Changes to an antibody Fv modelled against a PqqD family protein

The starting design is an antibody Fv that sits against helices, a strand and loops of its target, a PqqD family protein from unclassified Candidatus Tectomicrobia.

Target sequence: MSDPDREKPRTRGEVLCREVDDGFILYDPLTEKVHSLNSSAAYVWDCLDGRLSLAEIAESMQAFPGAGGRDLLRDVLDAVEGFRREGLLLPPDGEAAQRPG

Starting design: VH: QVQLQQPGAELVKPGTSMKLSCKASGYTSTNDYIHWVKQRPGQGLEWIGMIRPSSGNIKYNENFKSKATLTVDKSSSTAYMQFSSLTSEDSAVYYCVREGSDRFIFTYYLDYWGQGTTLTVSS VL: DIVLTQSPASLAVSLGQRATISCRASESVTYSGDSLMHWYQQKPGQPPKLLIFRASVLESGIPVRFSGSGSRTDFTLTINPVEADDVATYYCHQNYETPYTFGSGTKLEIK

Predicted structure:
């Protein structure tokens, strides 16, 4: 259950993030997938350290170009849900990680 | 397939109020902004504004704030642009456009365009 | 408001040759190496169609003979080789800041 004021997601430590010419890539050694991120998505990724709520992340992005007047919280929620669906985040606190079979 | 369905043509008299429709099909996401764009015959493109159905968040081009009101009806997956008082200067093709994004790219672009409604304001 | 100036306004190119279209922004539309500049193709009687986003990223289904380059204020769309199907008007578009704006357009014709 996603509560933007309470949940503080954290990335899986083994996912590698590398800067490239016009953005970033994530490499997940577990799935062997590569994911492309632009600099704004990489900022969100970098903020997912278990210490910031999704609402706090969105607020910190208000000064970004293209941000003026946008509903950034919804954009952050959507990006994080994408990361979660790809298995790039740790499970919420209190849940055991499950190894894909 | 993602489709934005717009009426092909509307003929109206000056001074009337009118609501142009844009019905989304082939997807059900309410998070994507819907943009509206004006194109006078043989002319370039003007951005009118955008609305996010899930939050109701709206941003207008200042030049259109007094002319256009953007709304959505989420139950019918339809976006609307309502004109306050039509003049001949409002005659144009009006496009509704879905703003797309990649799940892992925090990037926005106008990826699916309606076919446009040709609005003619004539007495 | 960010003004996008396209040049040339019209361009006639022989089949198989290179077409080059320029778009200059009145202010930088690039942030941390990410350019919020996009290219659209509009054929007569049709809505615009996305070709290139983020200055250089080719949209799915668009032929590789379309390419984009540039950063900050100066951007280029290149079509090489030009084919008959490319007869259209091309627009640049920025979503760096509101109001979002389009270039005035470049009409490509085959000579």
């Amino acid at each position: 259950m996603s509560d933007p004021d309470r949940e503080k997601p954290r990335t899986r430590g083994e996912v590698l993030c590398r800067e490239v010419d016009d953005g970033f890539i994530l490499y997940d050694p577990l799935t062997e997938k590569v994911h492309s991120l632009n600099s704004s998505a990489a900022y969100v990724w970098d903020c997912l350290d278990g210490r910031l709520s999704l609402a706090e992340i969105a607020e910190s992005m208000q000064a970004f170009p293209g941000a003026g007047g946008r509903d950034l919280l919804r954009d952050v929620l959507d990006a994080v849900e994408g990361f979660r669906r790809e298995g790039l985040l740790l499970p919420p606190d209190g849940e055991a990680a499950q190894r894909p079979g | 397939q993602v489709q934005l369905q717009q009426p092909g043509a509307e003929l109206v008299k000056p001074g009337t109020s009118m609501k142009l429709s844009c019905k989304a099909s082939g997807y059900t996401s309410t998070n994507d902004y819907i943009h509206w764009v004006k194109q006078r015959p043989g002319q370039g493109l003007e951005w009118i504004g955008m609305i996010r159905p899930s939050s109701g968040n709206i941003k207008y081009n200042e030049n259109f704030k007094s002319k256009a009101t953007l709304t959505v009806d989420k139950s019918s997956s339809t976006a609307y642009m309502q004109f306050s008082s039509l003049t001949s200067e409002d005659s144009a093709v009006y496009y509704c456009v879905r703003e797309g994004s990649d799940r892992f790219i925090f990037t926005y672009y106008l990826d699916y365009w309606g076919q446009g409604t040709t609005l003619t304001v004539s007495s | 408001d960010i003004v996008l100036t396209q040049s040339p306004a019209s361009l006639a190119v022989s089949l198989g040759q290179r077409a080059t279209i320029s778009c200059r922004a009145s202010e930088s539309v690039t942030y941390s190496g990410d350019s919020l500049m996009h290219w659209y193709q509009q054929k007569p009687g049709q809505p615009p169609k996305l070709l290139i986003f983020r200055a250089s990223v080719l949209e799915s289904g668009i032929p590789v003979r379309f390419s984009g380059s540039g950063s900050r204020t100066d951007f280029t769309l290149t079509i090489n080789p030009v084919e008959a199907d490319d007869v259209a008007t091309y627009y640049c578009h920025q979503n760096y800041e509101t109001p979002y704006t389009f270039g005035s357009g470049t009409k490509l014709e085959i000579k």

Every structure and effect described here comes from computation, not measurement. Numbering is sequential along each chain, and binder residues are marked VH or VL.

In CDR-H3, VH Phe104 and Phe106 lie against largely nonpolar patches of the target. CDR-H1 and CDR-H2 face a charged stretch from target Arg70 to Asp75, while VL Tyr31 and Tyr96 meet the loop around target Pro65. Each variant is made from, and compared with, the best design so far, called the parent sequence.

Can VH Phe104→Val be made without losing binding?

Prediction: No, binding likely drops. The CDR-H3 ring rests against target His35, Leu37, Gly82, Phe83 and Glu86, whereas valine only grazes target Asp75. The binder shifts, and VH Ile105 loses its packing against target Asn38. Valine is probably too small to span the space between strand and helix.

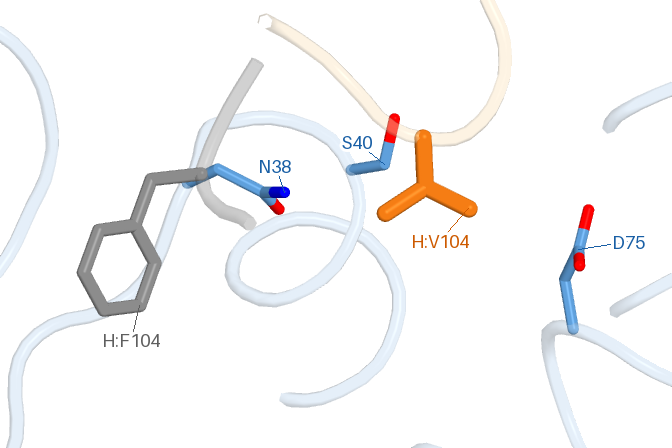
VH Phe104→Val near target Asn38, Ser40 and Asp75, with the old binder laid onto the new pose; the old side chain is gray, the new one orange and target residues blue. Throughout, dashed lines are the polar contacts of just the one model drawn; the text follows the consensus of the predictions, so the two can differ.

Does the VH Asn57→Trp variant bind more tightly or more loosely than the parent sequence?

Prediction: Much more loosely. In CDR-H2, asparagine hydrogen-bonds to the backbone of target Gly69 and lies against target Asp71. The variant cannot be placed reliably on the target, but a bulky indole seems a poor substitute for a small amide beside this loop.

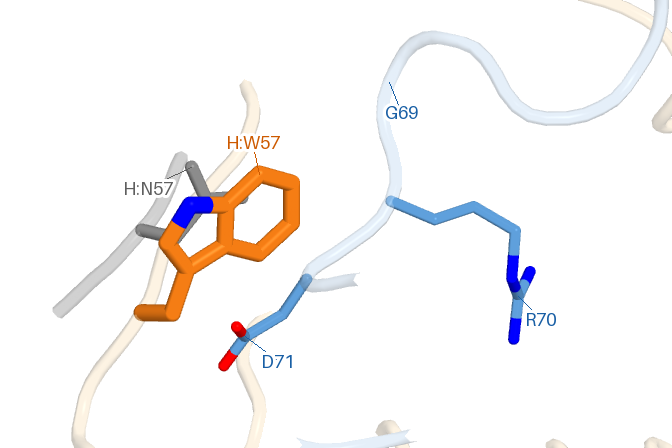
VH Asn57→Trp beside target Gly69, Arg70 and Asp71.

Tighter or looser binding after VH Arg52→Tyr?

Prediction: Looser. This CDR-H2 arginine forms a salt bridge with target Asp75 and touches target Asp71 and Arg74, though it also sits near the positive charge of target Arg70. With tyrosine the pose is uncertain. Losing the salt bridge may cost more than relieving the repulsion gains.

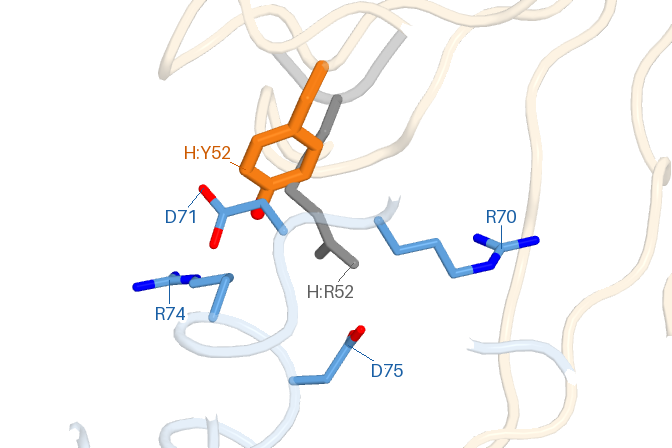
VH Arg52→Tyr with target Arg70, Asp71, Arg74 and Asp75.

Is VH Tyr33→Asn positive, negative or null for affinity?

Prediction: Strongly negative, most likely. The CDR-H1 tyrosine leans on target Arg70 and hydrogen-bonds to the backbone of target Asp71. Asparagine can also form hydrogen bonds, but probably lacks the reach, and no dependable pose emerges.

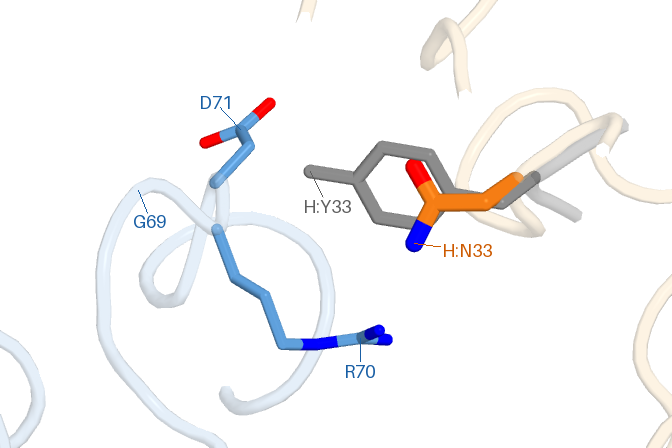
VH Tyr33→Asn, laid onto the parent's pose, with target Gly69, Arg70 and Asp71.

Claim: the VH Tyr33→Glu variant is a better binder than the parent sequence. Agree or disagree?

Prediction: Disagree; it binds far worse. Glutamate could in principle pair with target Arg70, but it gives up the ring that packs there, and the binder's placement becomes doubtful. Both replacements suggest that polarity alone cannot stand in for tyrosine's shape.

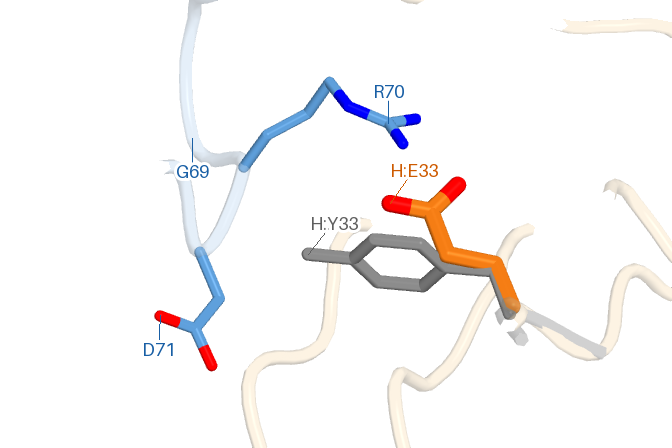
VH Tyr33→Glu, overlaid on the parent's pose, near target Gly69, Arg70 and Asp71.

Does VH Ser55→Pro tend to improve or spoil binding?

Prediction: It tends to spoil it badly. The CDR-H2 serine hydrogen-bonds to target Asp71. Proline has no hydroxyl or backbone NH to donate and may also distort the loop, although the modelled complex is too uncertain to show which matters.

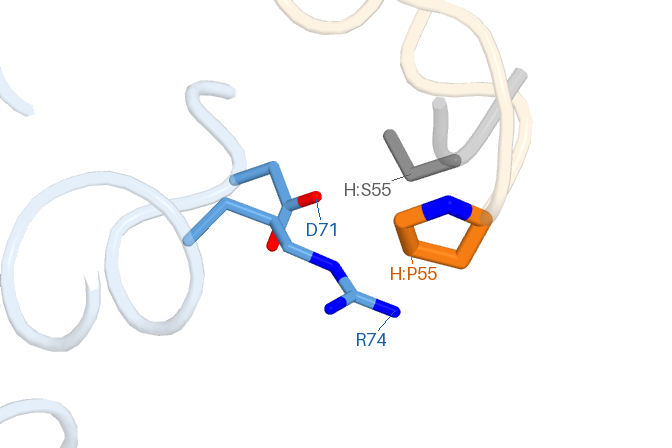
VH Ser55→Pro, laid onto the parent's pose, with target Asp71 and Arg74.

Can VH Tyr108→Glu be made without losing binding?

Prediction: No, binding likely drops sharply. This CDR-H3 tyrosine lies against target Arg70 and Asp75 and hydrogen-bonds to the latter. The variant finds no convincing fit, plausibly because it removes the ring and brings a negative charge toward that aspartate.

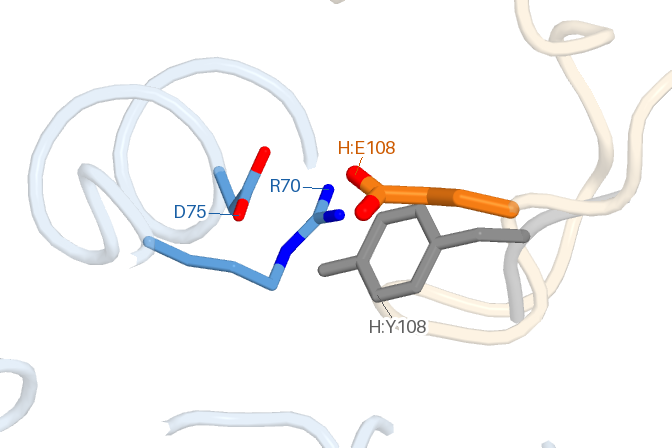
VH Tyr108→Glu, overlaid on the parent's pose, beside target Arg70 and Asp75.

Does a variant with both VH Asn57→Gly and VH Phe104→Leu bind more tightly or more loosely than the parent sequence?

Prediction: More loosely. Glycine removes the amide that bonds to target Gly69, while leucine offers less surface than phenylalanine to the patch around target Leu37 and Phe83. The resulting pose is unreliable, and the loss cannot be assigned to either change alone.

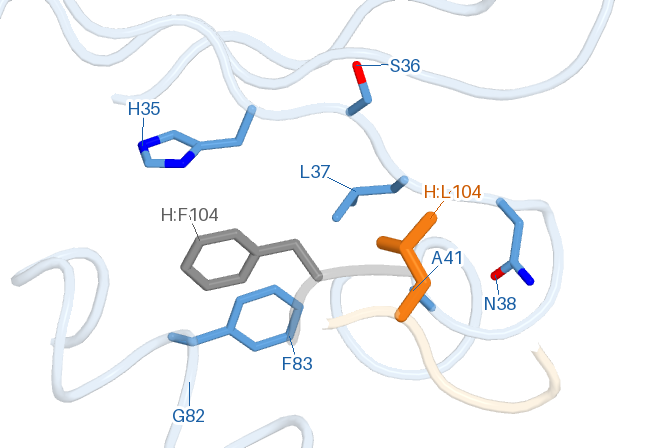
VH Phe104→Leu among target residues including His35, Leu37, Gly82 and Phe83.

Tighter or looser binding after VH Asn57→Leu?

Prediction: Far looser. Leucine is close to asparagine in size, but its side chain cannot hydrogen-bond to the backbone of target Gly69. Although the new contacts are unresolved, this suggests that the position depends on polar chemistry as well as fit.

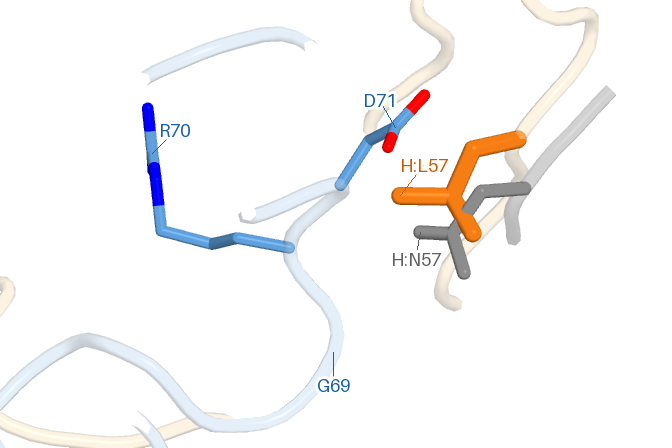
VH Asn57→Leu near target Gly69, Arg70 and Asp71.

Is VH Phe106→Asn positive, negative or null for affinity?

Prediction: Very negative, most likely. This CDR-H3 phenylalanine nestles among target Ser40, Ala41, Val44, Met61, Asp75, Val76 and Ala79, with its backbone bonded to target Asn38. A small polar amide would probably leave that mostly hydrophobic pocket underfilled, and the variant has no well-defined pose.

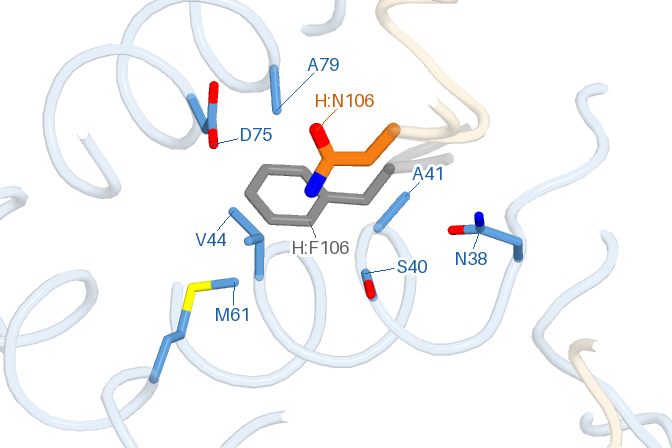
VH Phe106→Asn with target residues including Ala41, Val44, Met61 and Ala79.

Claim: the variant with VH Arg103→Pro and VL Leu36→Phe is a better binder than the parent sequence. Agree or disagree?

Prediction: Agree, it binds far better. In CDR-H3, arginine sits near the like charge of target Arg85, whereas proline rests against target Ala79 and Gly82. In CDR-L1, leucine only brushes target Pro65, whereas phenylalanine packs against it. Less repulsion, a stiffer loop and fuller packing may all contribute, but neither change is tested alone. Both are carried forward in the new parent sequence.

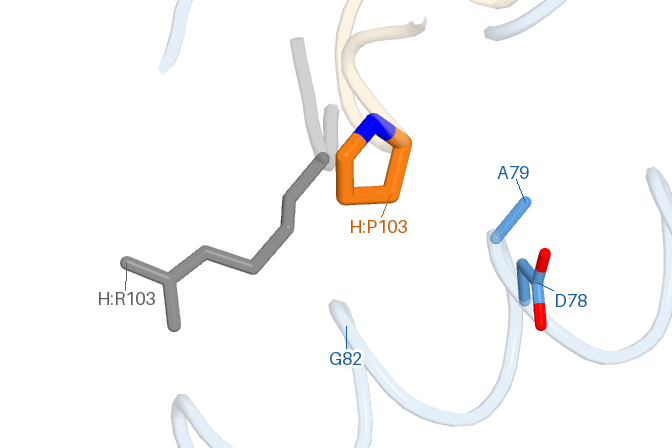
VH Arg103→Pro beside target Asp78, Ala79 and Gly82.

Does VH Asn57→Asp tend to improve or spoil binding?

Prediction: It tends to spoil it. Aspartate still touches target Asp71, but its hydrogen bond moves from the backbone of target Gly69 to that of Asp71. VH Lys59 gains contact with target Gly69, and VL Tyr31 loses contact with target Phe64. An acid beside another acid is probably less suitable than the neutral amide, which can donate a hydrogen bond.

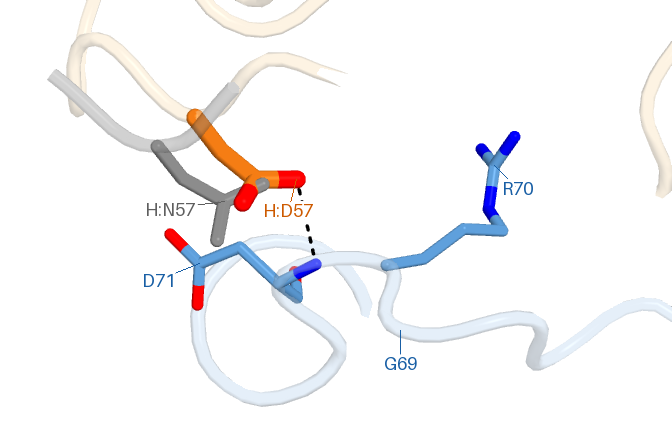
VH Asn57→Asp with target Gly69, Arg70 and Asp71.

Can VH Phe106→Arg be made without losing binding?

Prediction: No, binding likely falls steeply. The ring occupies the pocket lined by target Ala41, Val44, Met61 and Val76, and with arginine no trustworthy pose is found. Arginine is large, but burying its charge would be costly. Together with the asparagine variant, this points to a need for nonpolar bulk.

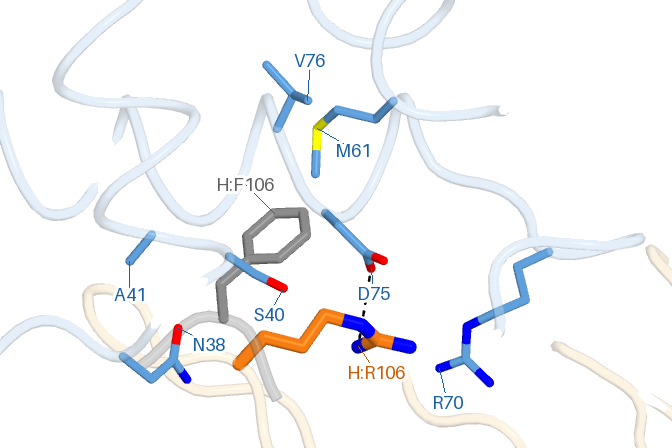
VH Phe106→Arg among target residues including Ala41, Met61, Asp75 and Val76.

Does the VH Ile105→Met variant bind more tightly or more loosely than the parent sequence?

Prediction: More tightly. The CDR-H3 isoleucine touches target Asn38 and bonds to it through its own backbone. Methionine keeps both contacts and also reaches target Ser36 and Leu37, probably because its longer, unbranched side chain can lie along the strand. This change joins the parent sequence.

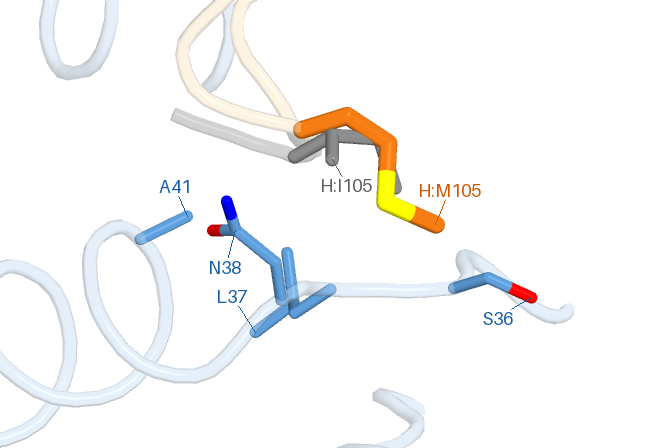
VH Ile105→Met beside target Ser36, Leu37, Asn38 and Ala41.

Tighter or looser binding after VH Asn31→Asp together with VH Phe104→Val?

Prediction: Much looser. In CDR-H1, aspartate gains a salt bridge with target Arg74 where asparagine has no steady contact. Valine, however, only skims target Leu37, Asn38 and Ala41, giving up the ring's broad packing and a backbone hydrogen bond with target Asn38.

The binder also shifts. In the current parent, VH Tyr33 lies on target Arg74 and VH Arg52 pairs with target Asp78, and both contacts are lost. Valine is the likelier cause, given its earlier result alone, but the aspartate's share is unknown.

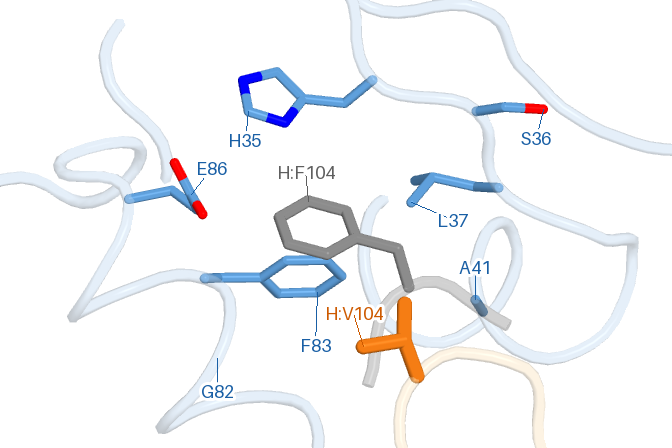
VH Phe104→Val with target residues including His35, Leu37, Phe83 and Glu86.

Is VL Phe36→Tyr positive, negative or null for affinity?

Prediction: Null, most likely. In the current parent this CDR-L1 ring rests on target Arg70, and tyrosine does the same, with no evident partner for its hydroxyl. A backbone hydrogen bond between VL Ser32 and target Pro65 disappears at little apparent cost. The parent sequence keeps phenylalanine.

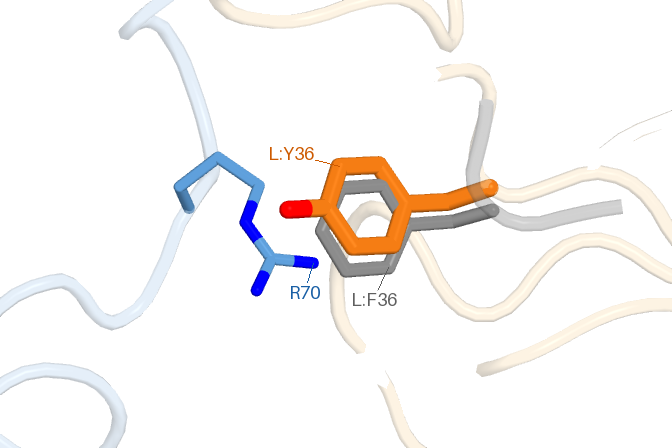
VL Phe36→Tyr next to target Arg70.

Claim: the VH Pro103→Tyr variant is a better binder than the parent sequence. Agree or disagree?

Prediction: Disagree; it binds far worse. Proline meets target Ala79 and Gly82, while tyrosine keeps only the glycine contact. The binder moves, VH Tyr33 trades target Arg74 for Arg70, and VH Glu99 loses its salt bridge with target Arg74. A compact, rigid residue seems to suit this helix face better than either tyrosine or arginine.

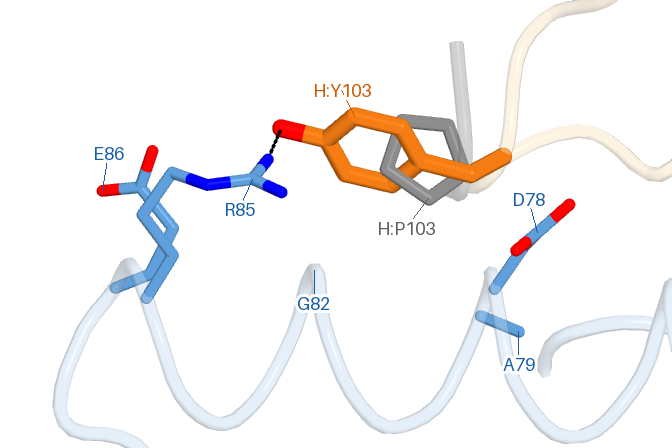
VH Pro103→Tyr with target Asp78, Ala79, Gly82, Arg85 and Glu86.

The best design overall carries VH Arg103→Pro, VH Ile105→Met and VL Leu36→Phe. It is predicted to bind far better than the starting design, and its interface is modelled with confidence.

Final design: VH: QVQLQQPGAELVKPGTSMKLSCKASGYTSTNDYIHWVKQRPGQGLEWIGMIRPSSGNIKYNENFKSKATLTVDKSSSTAYMQFSSLTSEDSAVYYCVREGSDPFMFTYYLDYWGQGTTLTVSS VL: DIVLTQSPASLAVSLGQRATISCRASESVTYSGDSFMHWYQQKPGQPPKLLIFRASVLESGIPVRFSGSGSRTDFTLTINPVEADDVATYYCHQNYETPYTFGSGTKLEIK

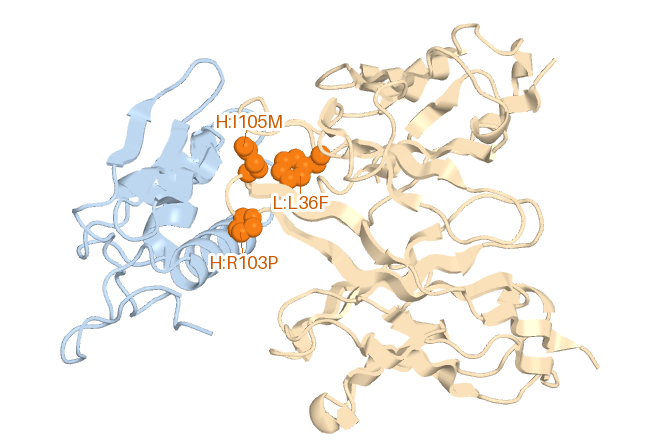
The whole final complex, with the target pale blue, the binder pale orange and side chains that differ from the start as orange spheres.

Against this target, the predictions favor a hydrophobic CDR-H3 tip. VH Phe104 covers the patch around target Leu37 and Phe83, and VH Phe106 fills the pocket by target Val44 and Met61. Between them, a flexible methionine at VH 105 follows the target strand, and the loop's backbone bonds to target Asn38. Compact proline is favored at VH 103, and either phenylalanine or tyrosine serves at VL 36.

Around that core, the predictions favor tyrosines and complementary charges. In the final model, VH Tyr33 and Glu99 engage target Arg74, VH Arg52 pairs with target Asp78, and VH Tyr108 hydrogen-bonds to target Asp75 and Asp78. VL Tyr31 and Tyr96 hold the loop around target Gly66 and Arg70, though they and VH Glu99 are never varied. VH Ser55 and Asn57 are preferred to every replacement tried, although the final contacts do not explain why.

The changes predicted to weaken binding, and so to be avoided, are shrinking VH Phe104, putting polar or charged groups at VH 106, placing a bulky residue at VH 103, trading the VH interface tyrosines for smaller polar or acidic residues, and removing the charge or hydrogen-bond donors from CDR-H2.